The target is a STAS/SEC14 domain-containing protein from an unclassified Nostoc, and the sequence used here may be a single domain of it. The site lies along its helices and the loops at either end of them, mixing nonpolar side chains with lysines and arginines. The binder is a 93-residue minibinder.

Target sequence: MAEIDRAITKLAIESLPDEKVLALSDMQMETQQQEVFSNLQARYREGQLNDAEGSQLDELMQVYRCGLVSKARALKVAVERNLKPVFN

Starting binder sequence: SKEALVLILDFEISIAEDPELEEVDLGETTWDSTGGEIIKFAIKLAKRVKKKDPEKAKKFRESFKKIKKSLKEAGLMSPKDEEAFNKIIEALN

Structure prediction before any mutation:
């Protein structure tokens, strides 16, 4: 499922109108979700996760990685279309 | 430059999609669309690759060095682009 979703997302992003490409390029993980993710990562480093928390971390890692790829691809498309300024 | 930014983004996508480089602990991670934050994230990922797989880090380091030289010779490497590439190269060292 994640593999198919990534392929579909890639095709969709490259075909999106400029407005939607820009919106995806600016998306961020929900603040609550980021806080939970950061906390679980910290406890993982200390070896303090139980099985349920480990499963939750795996799910959030998947969300993070899928979102990162989508955002990075959208940023690439935005730059290629000259929708975003390049670095100075 | 546009070319430099695209190459940095390609690096980030490569790492995010590589199952052997999946890292549960990414430290403080954010999705950020500004140029400075893209570079900061690339440096963070470079350090993770170096720690996790030094041989792959060495390959990325050499690739970044060759690309930097090529872009500089083509006039496509601004001082900020060069600084960004140097920081990524150092993080992979």
């Amino acid at each position: 499922m994640a593999e198919i979703d990534r392929a579909i997302t890639k095709l969709a992003i490259e075909s999106l109108p400029d407005e939607k490409v820009l919106a995806l390029s600016d998306m961020q993980m929900e603040t609550q979700q980021q806080e939970v993710f950061s906390n679980l990562q910290a406890r993982y480093r200390e070896g303090q996760l139980n099985d349920a928390e480990g499963s939750q971390l795996d799910e959030l890692m998947q969300v993070y990685r899928c979102g990162l790829v989508s955002k990075a691809r959208a940023l690439k498309v935005a730059v290629e279309r000259n929708l975003k300024p390049v670095f100075n | 430059s546009k070319e430099a930014l695209v190459l940095i983004l390609d690096f980030e996508i490569s790492i995010a999609e590589d199952p052997e480089l999946e890292e549960v602990d990414l430290g403080e991670t954010t999705w950020d669309s500004t140029g400075g934050e893209i570079i900061k994230f690339a440096i963070k990922l470079a350090k993770r690759v170096k720690k996790k797989d030094p041989e792959k880090a060495k390959k990325f380091r050499e690739s970044f060095k060759k690309i930097k030289k090529s872009l500089k010779e083509a006039g496509l490497m601004s001082p900020k682009d060069e600084e960004a590439f140097n920081k990524i190269i150092e993080a992979l060292n």

At the outset, the binder's first helix lies along the target from Arg65 to Glu80. The long loop that follows reaches target Tyr44 and Arg45 and sets binder Trp31 against target Met27, Tyr64 and Leu68, while the second helix approaches target Phe87.

Every structure and every change in binding described here is a computed prediction, with no measurement behind it. Each step applies one or two swaps to the template, meaning the best design up to that point.

The first step, Gly35 to Pro in the binder's second helix, comes out ahead in the prediction. Glycine only grazes target Phe87, whereas the proline ring rests against it. Proline plausibly helps by offering nonpolar surface to the aromatic ring and by restricting a flexible backbone. Other contacts rearrange too: binder Leu26 gains target Met61, while binder Ile39 gives up Phe87. Pro35 enters the template.

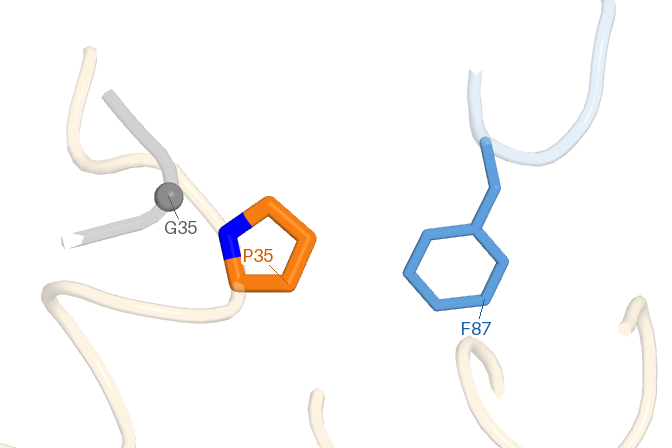
Gly35 to Pro beside target Phe87, with the old binder laid onto the new pose, the old residue in gray, the new one in orange and the target's in blue. In every panel, a dashed line is a polar contact in that particular model; some don't hold up in repeat predictions, and the text doesn't count them.

Asp10 to Gln, in the first helix, is computed to be unfavorable. The aspartate forms a salt bridge with target Lys76, which the neutral glutamine scarcely reaches, and the binder shifts on the site. Loss of the charge pairing is the likely cause, and Asp10 stays.

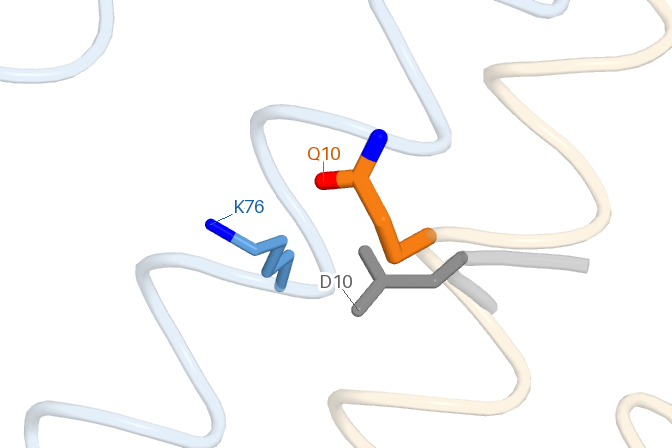
Asp10 to Gln, shown with target Lys76.

Exchanging Ala4 to Ile in the same helix leaves the design behind in the prediction. Both side chains lie against target Phe87, so the added bulk finds no new partner. Elsewhere, binder Leu26 leaves target Met61, and binder Trp31 loses its hydrogen bond to the backbone of target Tyr64. The larger residue may disturb the seating, though its own contacts do not explain the result.

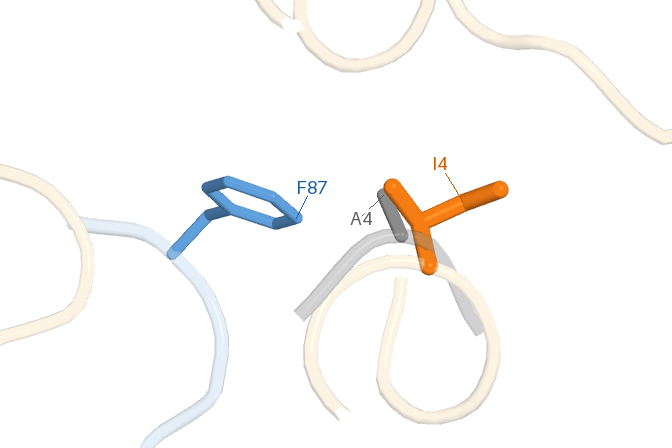
Ala4 to Ile next to target Phe87.

In the long loop, Asp25 to Glu makes no appreciable difference to predicted binding. Aspartate forms a salt bridge with target Arg45, while glutamate holds no lasting contact with the target. That bridge therefore seems to be worth little, as is common for ion pairs open to water. The template is unchanged.

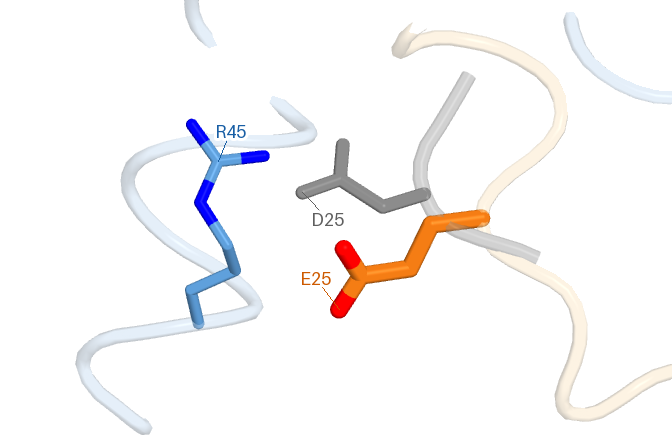
Asp25 to Glu, shown with target Arg45.

With Leu9 to Met, the design falls far behind in the prediction. This first-helix leucine sits against target Leu75 and Lys76; with methionine, the binder can no longer be placed reliably on the target. Both residues are hydrophobic, which suggests that shape matters here and that a flexible, unbranched chain is a poor substitute.

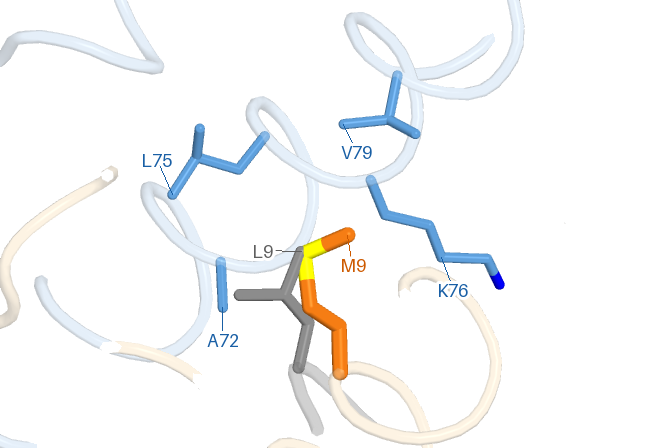
Leu9 to Met among target Ala72, Leu75, Lys76 and Val79.

The swap of Asp10 to Asn comes out behind in the prediction. Asparagine is nearly the same size as aspartate and still reaches target Lys76, but makes a neutral hydrogen bond in place of the salt bridge. Read together with the glutamine result, this points to the negative charge as the useful feature at binder position 10.

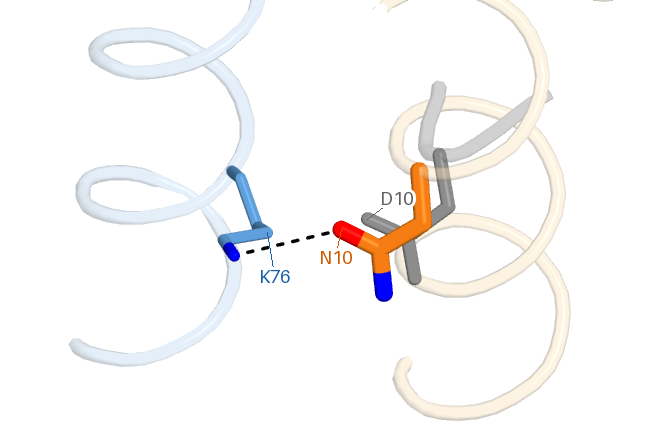
Asp10 to Asn, shown with target Lys76.

Asp32 to Leu, in the binder's long loop, is computed to be about neutral. The aspartate has a hydrogen bond to target Gln28 and a salt bridge to target Lys71. Leucine gives these up and merely brushes target Leu68, Lys71 and Leu75. The pose shifts, and new contacts, such as binder Thr29 on target Phe37, may offset the loss. The swap is not kept.

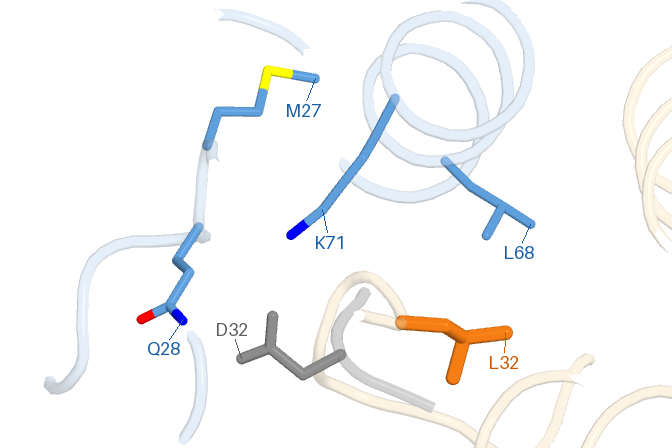
Asp32 to Leu near target Met27, Gln28, Leu68 and Lys71.

A step combining Ser1 to Trp with Asp10 to Trp is computed to be strongly unfavorable. In the template, Ser1 skims target Val86 and Phe87, and Asp10 pairs with target Lys76. The variant has no dependable bound arrangement. Removing the charge probably contributes, as before, but its share cannot be separated from the bulk of either tryptophan.

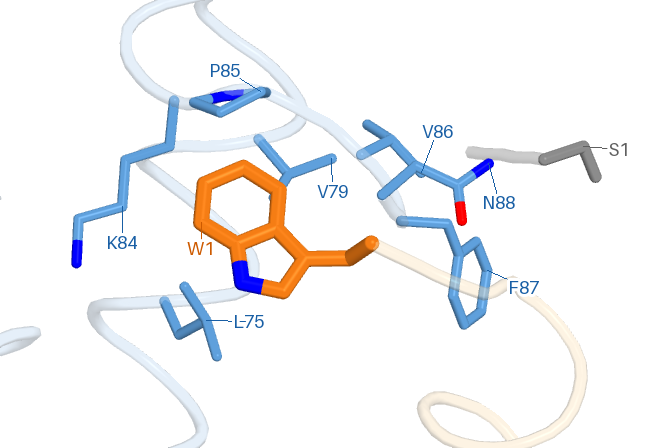
Ser1 to Trp, with the variant laid onto the earlier pose near target Leu75, Val79 and Lys84 through Asn88.

Ala16 to Trp together with Trp31 to Val puts the design far behind in the prediction. Binder Ala16 lies against target Leu68, and its backbone hydrogen-bonds to target Arg65. Binder Trp31 spreads across target Met27, Gln28, Met29, Tyr64, Gly67 and Leu68. After the swaps, the binder's position is uncertain. Crowding at position 16, loss of the broad indole surface at 31, or both could be responsible.

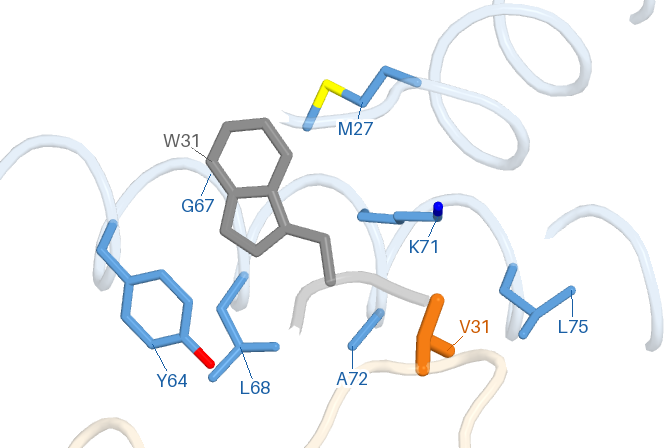
Trp31 to Val, with the variant laid onto the earlier pose near target Met27, Tyr64, Gly67, Leu68 and Lys71.

Pairing Asp10 to Ser with Ala16 to Gln is computed to be unfavorable by a wide margin. The template's contacts from these positions to target Lys76, Arg65 and Leu68 give way to a complex too uncertain to interpret. Serine lacks the charge, and glutamine may be too large for the alanine's place. Position 16 has changed only in company, however, so its need for a small residue remains a conjecture.

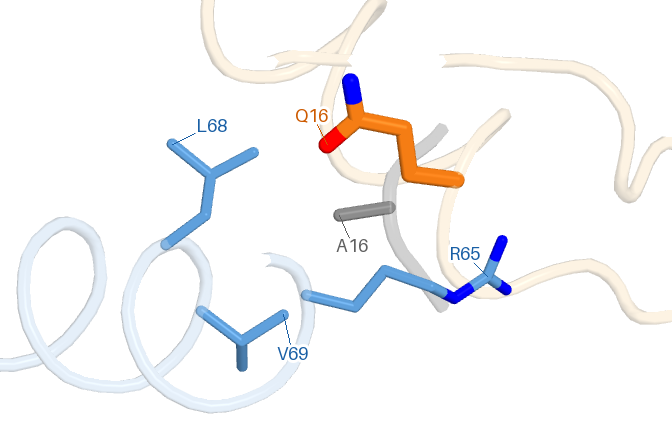
Ala16 to Gln, with the variant laid onto the earlier pose near target Arg65, Leu68 and Val69.

Leu9 to Ile comes out level with the template in the prediction. Isoleucine keeps the contacts with target Leu75 and Lys76 and also meets target Ala72. Set against methionine, this suggests that the position accepts a compact, branched hydrocarbon with some freedom in where it branches. Leu9 is retained.

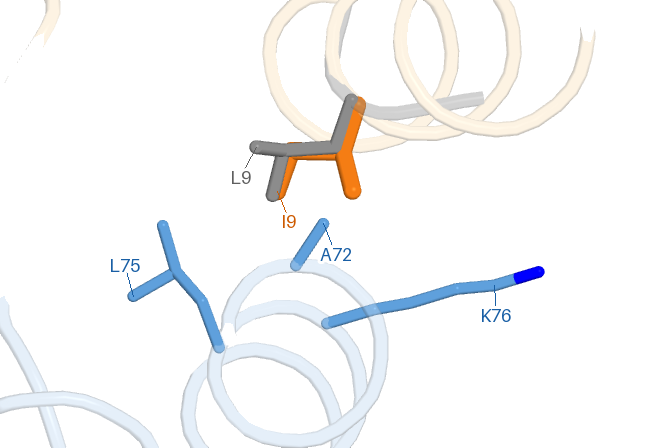
Leu9 to Ile among target Ala72, Leu75 and Lys76.

When Asp32 to Pro in the loop is joined by Gly36 to Glu in the second helix, the design comes out far ahead in the prediction. Proline trades the polar contacts with target Gln28 and Lys71 for packing against target Leu68. Glu36 lightly touches target Phe87, where glycine had no stable partner. Proline may hold the loop beside binder Trp31 in a suitable shape, which leucine would not enforce, and replacing glycine may steady the helix. Neither swap is tested alone, so the gain belongs to the pair, and both enter the template.

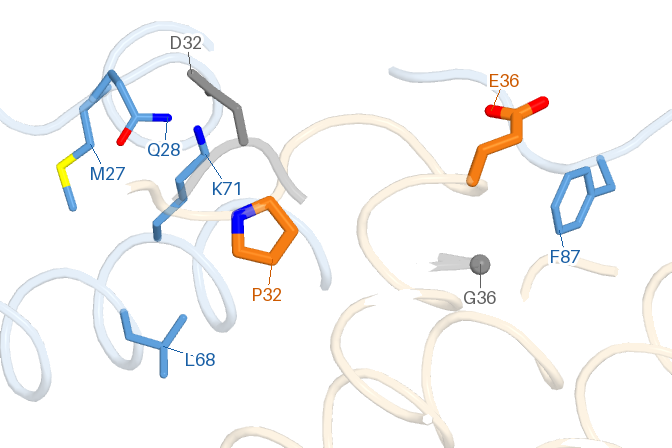
Asp32 to Pro and Gly36 to Glu, shown with target Met27, Gln28, Leu68, Lys71 and Phe87.

Val6 to Tyr, in the first helix, is computed to be unfavorable. Tyrosine lies against target Lys76 just as valine does, so the local contacts offer no clear explanation. Farther away, binder Val24 and Asp25 lose their packing with target Tyr44, hinting that the large ring alters how the whole binder sits.

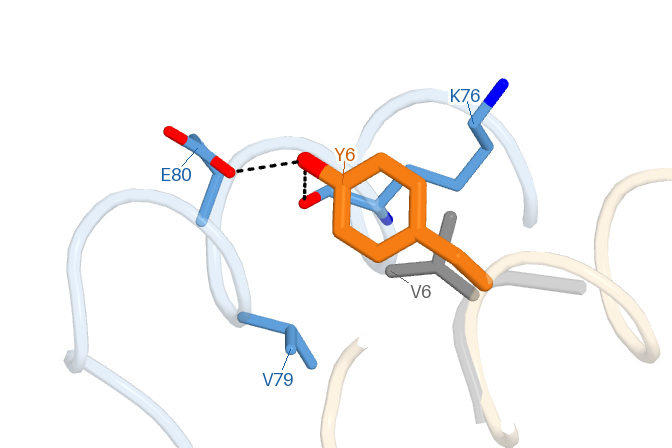
Val6 to Tyr near target Lys76, Val79 and Glu80.

The loop swap Asp25 to Phe is computed to be favorable. In this template, the aspartate lies by target Gln41 and Tyr44 and pairs with Arg45. Phenylalanine occupies a different patch of the target, formed by Met61, Tyr64, Arg65 and Leu68. Covering that largely nonpolar surface probably outweighs both the salt bridge, which glutamate surrendered without penalty, and the packing that binder Val24 loses on target Tyr44 and Leu57. Phe25 is carried forward.

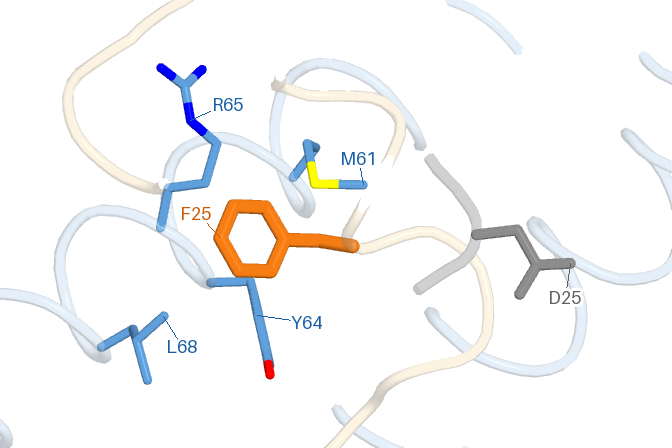
Asp25 to Phe among target Met61, Tyr64, Arg65 and Leu68, with the old binder laid onto the new pose.

Made together, Ile13 to Val and Ser33 to Val come out behind in the prediction. In the first helix, isoleucine spans target Val69, Ala72 and Arg73, while the shorter valine reaches only Val69. In the loop, serine's hydrogen bond to target Lys71 is replaced by glancing contacts, since valine has no hydroxyl. Either loss could account for the result.

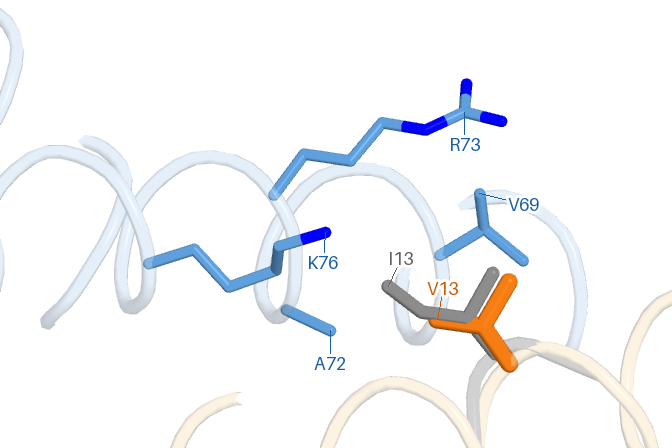
Ile13 to Val near target Val69, Ala72, Arg73 and Lys76.

The charge reversal Glu17 to Lys leaves predicted binding essentially where it was. This first-helix glutamate forms a salt bridge with target Arg73, whereas lysine rests against target Val69, presumably through its hydrocarbon stem. Either the bridge contributes little or the new packing compensates. The template keeps Glu17.

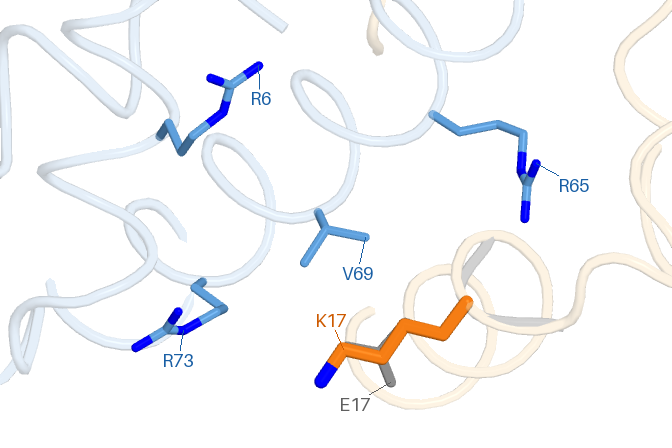
Glu17 to Lys, shown with target Arg6, Arg65, Val69 and Arg73.

At the start of that helix, Lys2 to Met is computed to be neither favorable nor unfavorable. Lysine lies along target Val79 and Val86 and hydrogen-bonds to Asn82; methionine lies along target Val79 and Glu80. A long side chain covering Val79 appears to serve with or without the charge. Lys2 remains.

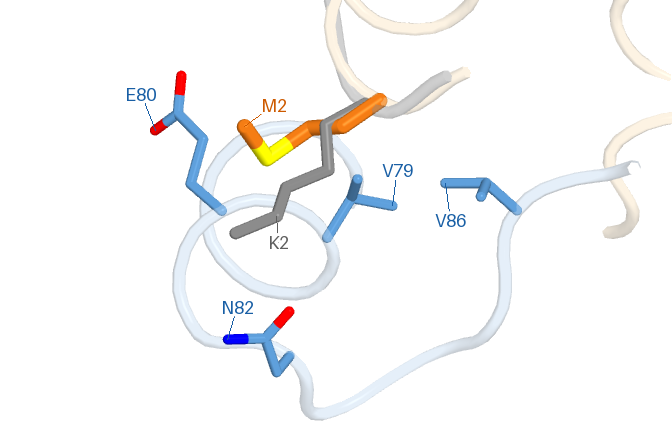
Lys2 to Met near target Val79, Glu80, Asn82 and Val86.

Two loop swaps, Glu28 to Tyr and Ser33 to Trp, leave the design far behind in the prediction. Binder position 28 keeps its backbone hydrogen bond to target Gln41 but loses its packing against target Tyr64. Tryptophan at 33 abandons target Lys71 for packing and a hydrogen bond with target Asp26. Binder Phe25 also loses target Met61, so the added rings may unseat the loop, though the blame cannot be assigned to either alone.

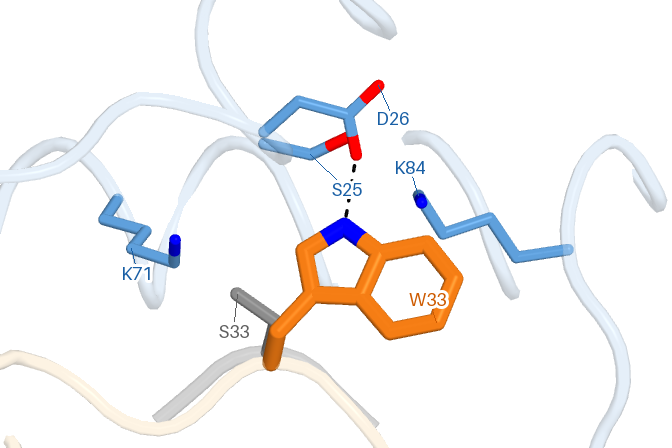
Ser33 to Trp near target Ser25, Asp26, Lys71 and Lys84.

Ile13 to Phe is computed to be unfavorable. Despite its greater size, phenylalanine touches only target Val69 and forfeits the isoleucine's contacts with target Ala72 and Arg73. Valine shows the same reduced footprint, which suggests that this spot calls for a particular length and branching that a flat ring cannot supply.

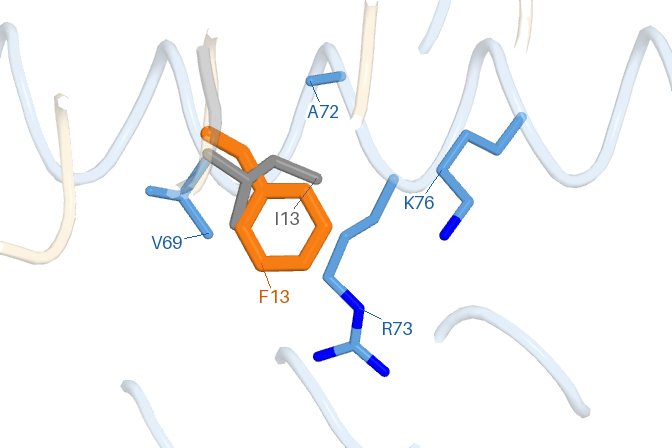
Ile13 to Phe near target Val69, Ala72, Arg73 and Lys76.

The best design of the series carries Asp25 to Phe, Asp32 to Pro, Gly35 to Pro and Gly36 to Glu. It comes out far ahead of the starting binder in the prediction, and its interface is modelled with confidence.

Final binder sequence: SKEALVLILDFEISIAEDPELEEVFLGETTWPSTPEEIIKFAIKLAKRVKKKDPEKAKKFRESFKKIKKSLKEAGLMSPKDEEAFNKIIEALN

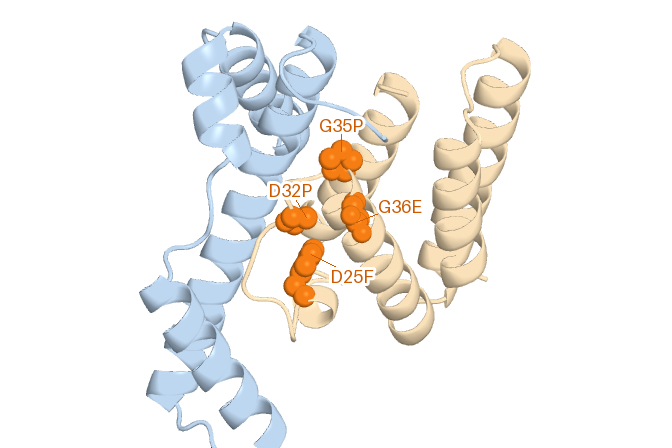
The whole final complex, with the target in pale blue, the binder in pale orange and the side chains that differ from the start as orange spheres.

Against this target, the predictions favor a first helix that presents branched aliphatic side chains: valine at binder position 6, leucine or isoleucine at 9 and isoleucine at 13, facing the stretch from target Val69 to Glu80. They also favor aspartate at 10, opposite target Lys76, while the charges at binder positions 2 and 17 appear negotiable. In the loop, they favor phenylalanine at 25 on the patch around target Met61, Tyr64 and Leu68. Binder Trp31 makes broad contact nearby and Ser33 hydrogen-bonds to target Lys71, though neither is tested alone. Proline is favored at 35, against target Phe87, as is the combination of proline at 32 and glutamate at 36.

The predictions argue against neutralizing binder position 10, placing methionine at 9, or adding bulk at 4, 6 or 13. On the less direct evidence of paired swaps, they also caution against shrinking Trp31 or enlarging the residues at 16, 28 and 33. Added nonpolar surface is expected to help only where its shape fits a nonpolar patch of the target.